# Nanobody substitutions at the surface of a stress-response A/B barrel protein

## The target and its binding site

The target was a stress-response A/B barrel domain-containing protein from the fungal group leotiomyceta. Its binding site combined a helical surface with neighbouring strand and loop residues, and the binder was a nanobody (VHH) of 117 residues.

Target sequence: MSTKPIRRVTLFKIPTEEGQEQLLAKYRTLPQEALKDGAPYLLDIQAGKAFPDQRAQDFTLAVSTVFKNKEDMLFYDTECTGHAGIKKVAMAVHEGVMIVYFESIFD

Starting nanobody: EVQLVESGGGLVQPGGSLTLSCAASGFTDGPDYMAWYRQAPGKKRELVAYIYLDGSTKYMKSVKGRFTISRDNAKNSVYLQMNSLRAEDTAVYYCAAGDIGFLKKYWGQGTLVTVSS

Here is the predicted structure of the unmutated complex.
């Protein structure tokens, strides 16, 4: 079994400035709201607006999350109430989502 | 495999009313998210209203009090009652439905609403 963290990149196509701000507001509080058995479990979280660039392919917001293992990532997606709140806002404002996760060759 | 079919668009005078309907098929467990979006010429598509399985709703500010979203879970259908229509409500209206858990959203082909004298 691998002992490496799971790193995840989530890219959103959110065409409106208001939608980007609404979703970032939810991410801003995620470190305090993402709890497993009452304790923080995300190893890292970064989120921000994409700078304009033709290579960005209309993705406008990027998020990076790090989990101890795949079990914690599954909890993030299926049980974490902090993330559930984010997903509701994201669902309303996104026009596309790309999610990839991996073990870094540098970990 | 998932299909969303909108109906009810048309030409209406300012102050008039329309009801939009959308039927969803192809969902294994039915959608937990249903919504209406609209896109005016030269503008980006924007949320109008959404409704969850439990009946809870949210509306964009400019339509709150004039539009009502509702759903029939047995038919996997969502409706938009539009009252007190204004010229600025002119747009193609899109039905959306999906799974919040996986952030998966599907779109209908759109129905045109024109509010004009």
């Amino acid at each position: 079994m691998s002992t490496k963290p799971i790193r995840r990149v989530t890219l959103f196509k959110i065409p409106t400035e208001e939608g980007q701000e609404q979703l970032l507001a939810k991410y801003r509080t995620l470190p305090q709201e993402a709890l497993k058995d009452g304790a923080p479990y995300l190893l890292d979280i970064q989120a921000g607006k994409a700078f304009p660039d033709q290579r960005a392919q209309d993705f406008t917001l990027a998020v990076s999350t790090v989990f101890k293992n795949k079990e914690d990532m599954l909890f993030y997606d299926t049980e974490c109430t902090g993330h559930a709140g984010i997903k509701k806002v994201a669902m309303a404002v996104h026009e596309g989502v790309m999610i990839v996760y991996f073990e870094s060759i540098f970990d | 495999e998932v299909q969303l079919v909108e109906s009810g668009g048309g030409l209406v005078q300012p102050g008039g009313s329309l009801t939009l309907s959308c039927a969803a098929s192809g969902f294994t467990d039915g959608p937990d998210y249903m919504a209406w979006y609209r896109q005016a010429p030269g503008k980006k598509r924007e949320l109008v209203a959404y409704i969850y399985l439990d009946g809870s709703t949210k509306y964009m500010k400019s339509v709150k009090g004039r539009f009502t979203i509702s759903r029939d879970n047995a038919k996997n259908s969502v409706y938009l009652q539009m009252n007190s229509l204004r010229a600025e409500d002119t747009a193609v209206y899109y039905c959306a439905a999906g799974d919040i858990g996986f952030l998966k959203k599907y779109w209908g082909q759109g129905t045109l609403v024109t509010v004009s004298s």

All structures and effects described here were computed, and none was measured experimentally. Numbering is sequential along each chain and follows no antibody scheme.

The starting interface centred on target Met91, a helical residue contacted by binder Tyr33 in CDR1, Tyr37 in the framework, and Leu103 and Lys105 in CDR3. In CDR2, Tyr50 rested against target Ala92 and Tyr52 against target Lys88. Each trial was made on, and compared with, the best design up to that point, termed the current lead.

## CDR3 and the helical face

In trial 1, once G98T was introduced, the nanobody became a far weaker binder in the prediction. Gly98 in CDR3 had only grazed target Met91, and the threonine variant could not be placed reliably on the target. Glycine needs little room and permits backbone angles that β-branched residues disfavour, so either crowding or a change in loop shape may have been responsible. The starting design remained the current lead.

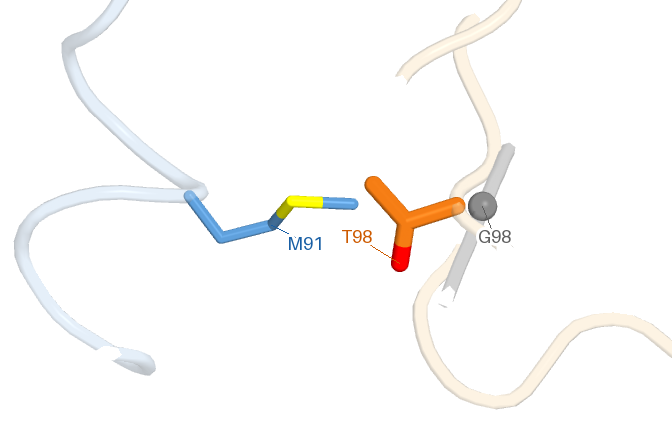
G98T beside target Met91, with the variant overlaid on the earlier pose, the old side chain in gray, the new one in orange and the target residue in blue. In every panel, a dashed line is a polar contact in that particular model; the discussion ignores those that don't recur across predictions.

Trial 2 tested I100W: a much worse predicted binder. Ile100 in CDR3 had lain against target Lys87 and Lys88, whose long hydrocarbon stems can offer a nonpolar surface to an aliphatic side chain. No dependable binding mode emerged with tryptophan, suggesting that its broad, rigid ring fitted this part of the helix poorly.

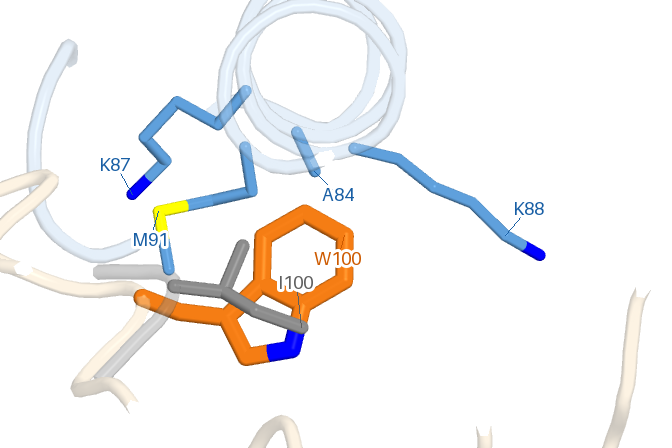
I100W with target Ala84, Lys87, Lys88 and Met91.

On the prediction for trial 3, Y52N/G98N/L103R would have made binding far weaker. In the current lead, Leu103 sat among target Phe12, Lys87, Met91 and Val97, and its backbone formed a hydrogen bond with target His94. Arginine would have brought a positive charge into this largely nonpolar pocket, while the asparagines replaced both the ring beside target Lys88 and the glycine near Met91. The variant's position was uncertain, and the three effects could not be separated.

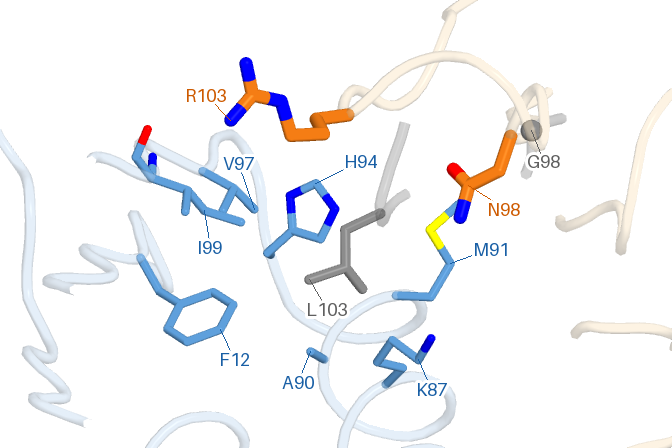
G98N/L103R overlaid on the earlier pose, with target residues including Phe12, Lys87, Met91 and Val97.

In the model for trial 4, G98P appeared to leave the nanobody much worse at binding the target. The glycine had little contact with target Met91 to lose, yet the variant yielded no credible complex. Proline restricts the backbone and removes an amide hydrogen, either of which could have disturbed the conformation of CDR3.

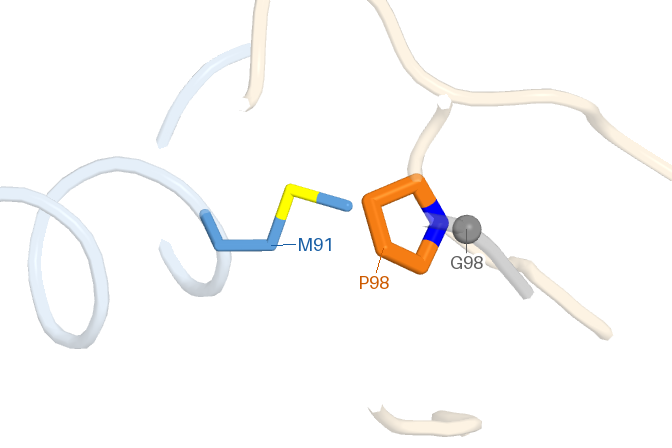
G98P superimposed on the earlier pose, next to target Met91.

With K104N introduced in trial 5, the nanobody became a far weaker predicted binder. Lys104 in CDR3 had made only glancing contact with target Met91, and the asparagine variant had no well-defined placement. The contacts did not explain a loss of this size.

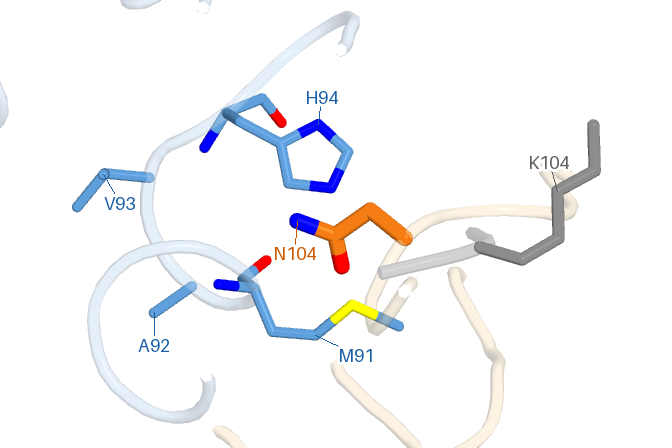
K104N overlaid on the earlier pose, with target Met91, Ala92, Val93 and His94.

## The nonpolar pocket, its surroundings and the CDR2 flank

Trial 6 tested Y52E/I100L/L103D: a much worse binder by computation. The original residues had contacted the target helix at Lys87 and Lys88 and, through Leu103, the pocket lined by Phe12, Met91 and Val97. New contacts could not be assigned with confidence. Burying aspartate in that pocket would probably have been costly, although the other two substitutions may also have contributed.

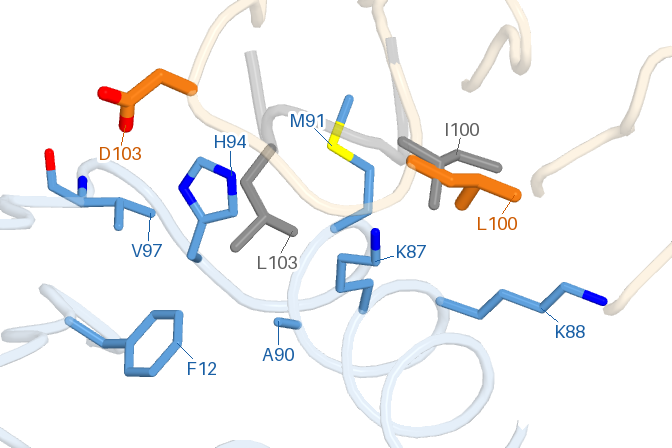
I100L/L103D superimposed on the earlier pose, with target residues including Phe12, Lys87, Lys88, Met91 and Val97.

According to the prediction for trial 7, L103V would have weakened binding greatly. This substitution changed the pocket residue alone and kept it hydrophobic, but the complex could no longer be modelled reliably. Valine is shorter than leucine and branches closer to the backbone, so it may have failed to reach target Phe12 and Val97 while preserving the backbone hydrogen bond to His94. Nonpolar character alone seemed insufficient.

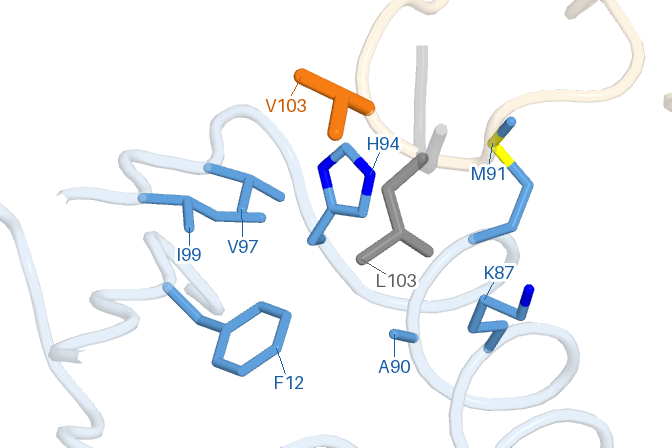
L103V among target Phe12, Lys87, Ala90, Met91, His94, Val97 and Ile99.

In the model for trial 8, Y52M appeared to leave the nanobody better at binding the target. Tyr52 in CDR2 had leaned on target Lys88, whereas Met52 made no persistent contact. Elsewhere, binder Ile100 gained a contact with target Met91. Exchanging the ring for a flexible side chain may have let CDR3 settle more closely against the helix, which would make the benefit indirect. This variant became the current lead.

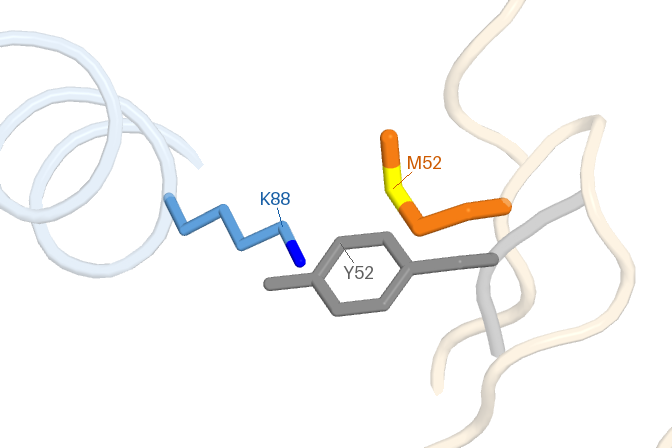
Y52M beside target Lys88.

Once I100W/G101A/K105L was introduced in trial 9, predicted binding became far weaker. Binder Ile100 had contacted target Lys87, Lys88 and Met91, and the Gly101 backbone had formed a hydrogen bond with Lys87. Binder Lys105 had donated hydrogen bonds to the target backbone at Met91 and His94, which a leucine side chain cannot do. No trustworthy arrangement was obtained. Because I100W alone had been strongly unfavourable in trial 2, this result said little about the other two substitutions.

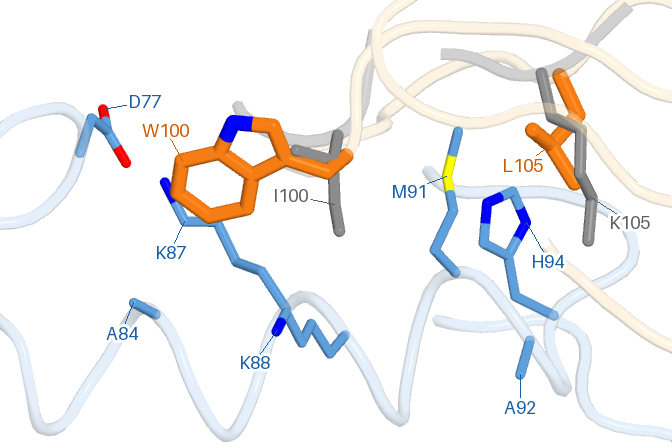
I100W/K105L overlaid on the earlier pose, with target residues including Lys87, Lys88, Met91 and His94.

Trial 10 tested G98L: a far worse binder in the model. The faint contact between Gly98 and target Met91 gave way to a complex of uncertain geometry. Leucine lacks both the β-branch of threonine and the ring of proline, so the shared outcome suggested that this position needed the small size or backbone freedom of glycine.

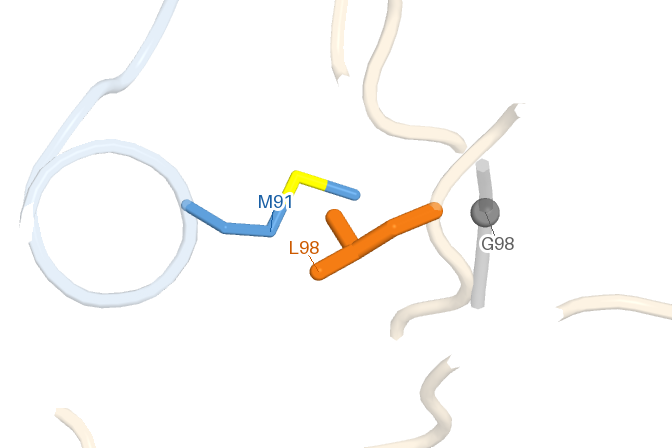
G98L superimposed on the earlier pose, near target Met91.

On the prediction for trial 11, G30I/Y50D/M52Y would have made binding stronger. Position 30 in CDR1 had no lasting contact with the target as either glycine or isoleucine. Asp50 only brushed target Ala92, against which Tyr50 had rested, and the restored Tyr52 again met target Lys88. Binder Leu103 lost a contact with target Ala90. These changes offered no clear explanation for the gain, and no single substitution could be credited. The variant became the current lead, carrying G30I/Y50D forward with position 52 returned to tyrosine.

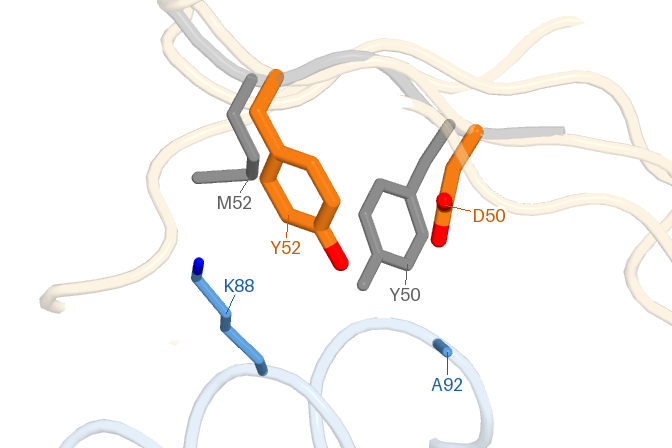
Y50D/M52Y with target Lys88 and Ala92.

## CDR3 along target Lys87 and His94

In the model for trial 12, G101S appeared to make the nanobody better at binding the target. In the current lead, Gly101 made only marginal contact with target Lys87, whereas Ser101 formed the backbone hydrogen bond seen in earlier designs. The adjacent binder residue, Phe102, also gained contacts with the helical target residues Asp77 and Thr78. Since the hydrogen bond came from the backbone, serine may have acted by steadying the loop in a suitable shape. The substitution was kept in the current lead.

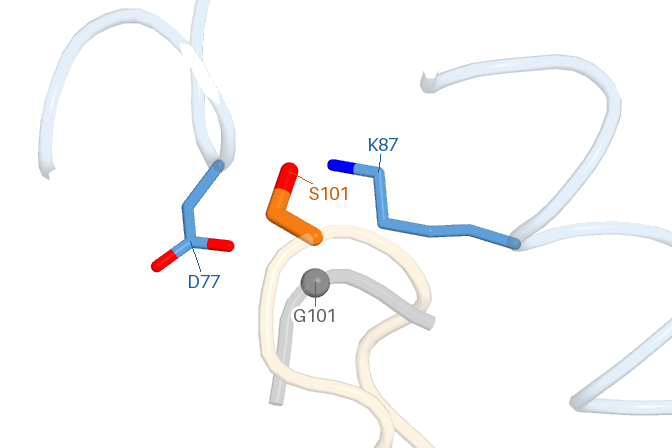
G101S with target Asp77 and Lys87.

After G98L/D99L/S101D was introduced in trial 13, the nanobody became a much weaker predicted binder. Gly98 and Asp99 had only skimmed target Met91, while Ser101 had supplied the backbone hydrogen bond to target Lys87. The variant could not be positioned with any certainty. G98L might have sufficed to cause the loss, given trial 10, so the effects at positions 99 and 101 remained unresolved.

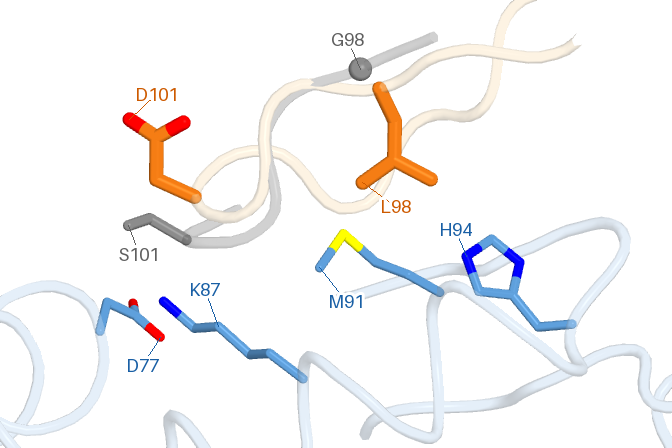
G98L/S101D with target Asp77, Lys87, Met91 and His94.

Trial 14 tested K105N: a far worse binder as modelled. Lys105 had lain along target Met91 and His94 and formed hydrogen bonds with the backbone of both. The variant gave no reliable binding mode. Asparagine can also donate hydrogen bonds, but it probably lacked the reach, nonpolar stem or positive charge that suited lysine to the carbonyl groups near the end of the helix.

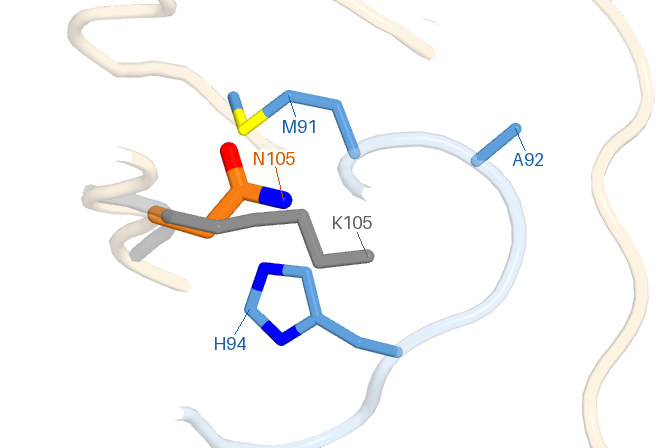
K105N with target Met91, Ala92 and His94.

By the prediction for trial 15, I100Y/F102H/K104Y would have made binding much weaker. Ile100 had contacted target Lys87 and Met91, Phe102 had covered target Asp77 and Thr78, and Lys104 had scarcely reached Met91. The placement of their replacements was uncertain. The outcome agreed with the earlier losses from an aromatic residue at position 100 and from replacing Lys104, but it did not isolate the effect of F102H.

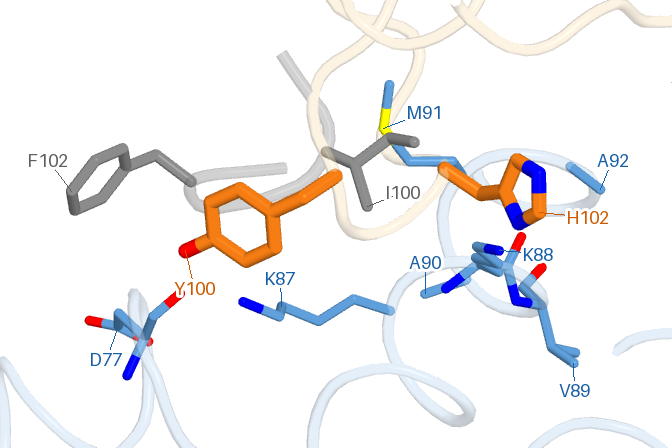
I100Y/F102H overlaid on the earlier pose, with target residues including Asp77, Lys87, Lys88 and Met91.

In the model for trial 16, Y52E/L103Q/K105R appeared to leave the nanobody far worse at binding the target. Glu52 stayed against target Lys88 and added a salt bridge to it, while Arg105 reproduced the contacts of lysine. Gln103 still touched target Lys87 and formed hydrogen bonds with His94 and the backbone of Lys87 and Met91, but it lost the leucine's packing with Phe12, Met91 and Val97.

Elsewhere, binder Ile100 regained contact with target Lys88. However, binder Tyr37 lost its packing against target Ala92, Arg45 its salt bridge to target Glu95, and Ser101 its hydrogen bond to target Lys87. The new polar interactions apparently did not compensate for these losses and for poorer filling of the pocket, although no single substitution could be blamed.

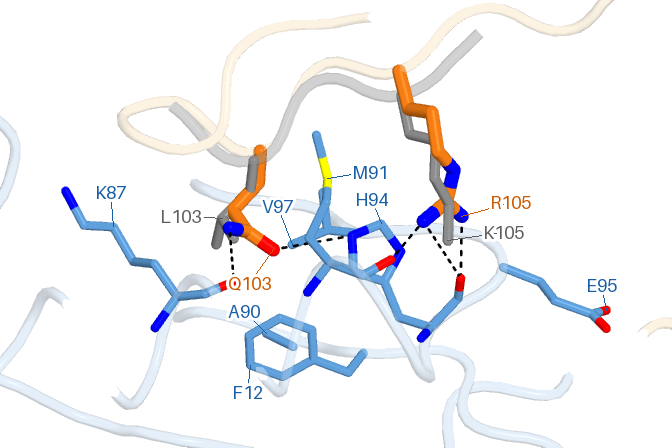
L103Q/K105R with target residues including Phe12, Lys87, Met91, His94, Glu95 and Val97.

## The interface as a whole

The best design overall came from trial 12 and differed from the start by G30I/Y50D/G101S. It was predicted to bind far better than the starting nanobody, and its interface was modelled with confidence.

Final nanobody: EVQLVESGGGLVQPGGSLTLSCAASGFTDIPDYMAWYRQAPGKKRELVADIYLDGSTKYMKSVKGRFTISRDNAKNSVYLQMNSLRAEDTAVYYCAAGDISFLKKYWGQGTLVTVSS

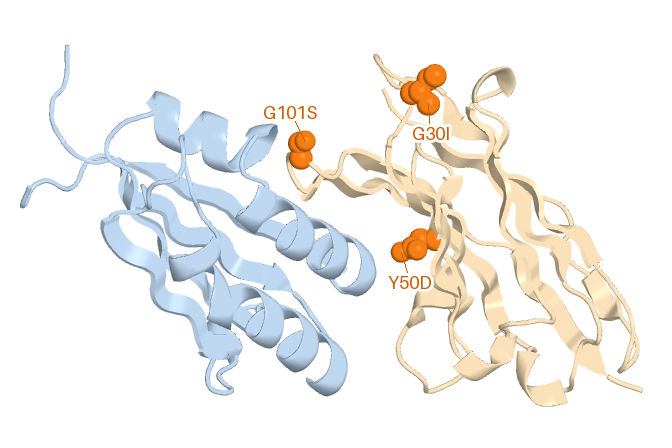
The whole final complex, with the target in pale blue, the binder in pale orange and the side chains changed by G30I/Y50D/G101S as orange spheres.

The predictions favoured a binder that enclosed target Met91 with a closely fitted CDR3. They preferred leucine at position 103 for the pocket beside target Phe12 and Val97, a long hydrogen-bond donor such as lysine at 105 for the target backbone, and aliphatic isoleucine at 100 against the helix. Serine was favoured over glycine at 101, with Phe102 then resting on target Asp77 and Thr78. Gly98 and Lys104 were best retained despite their minimal contacts.

Around this core, binder Tyr33 and Tyr37 engaged the target at Met91 and Ala92, Lys44 reached target Pro15, and Arg45 and Trp107 met target Glu95, although none of these positions was varied. CDR2 seemed more tolerant, since leads carried tyrosine or methionine at 52, and Asp50 was accepted alongside Ile30.

The predictions disfavoured replacing Gly98, placing a bulky aromatic ring at 100, and shortening Leu103 or Lys105. Polar or charged residues at 103 also fared poorly, though they were tested only in combinations. Overall, the models favoured preserving the nonpolar fit and shape of CDR3 over adding polar contacts at their expense.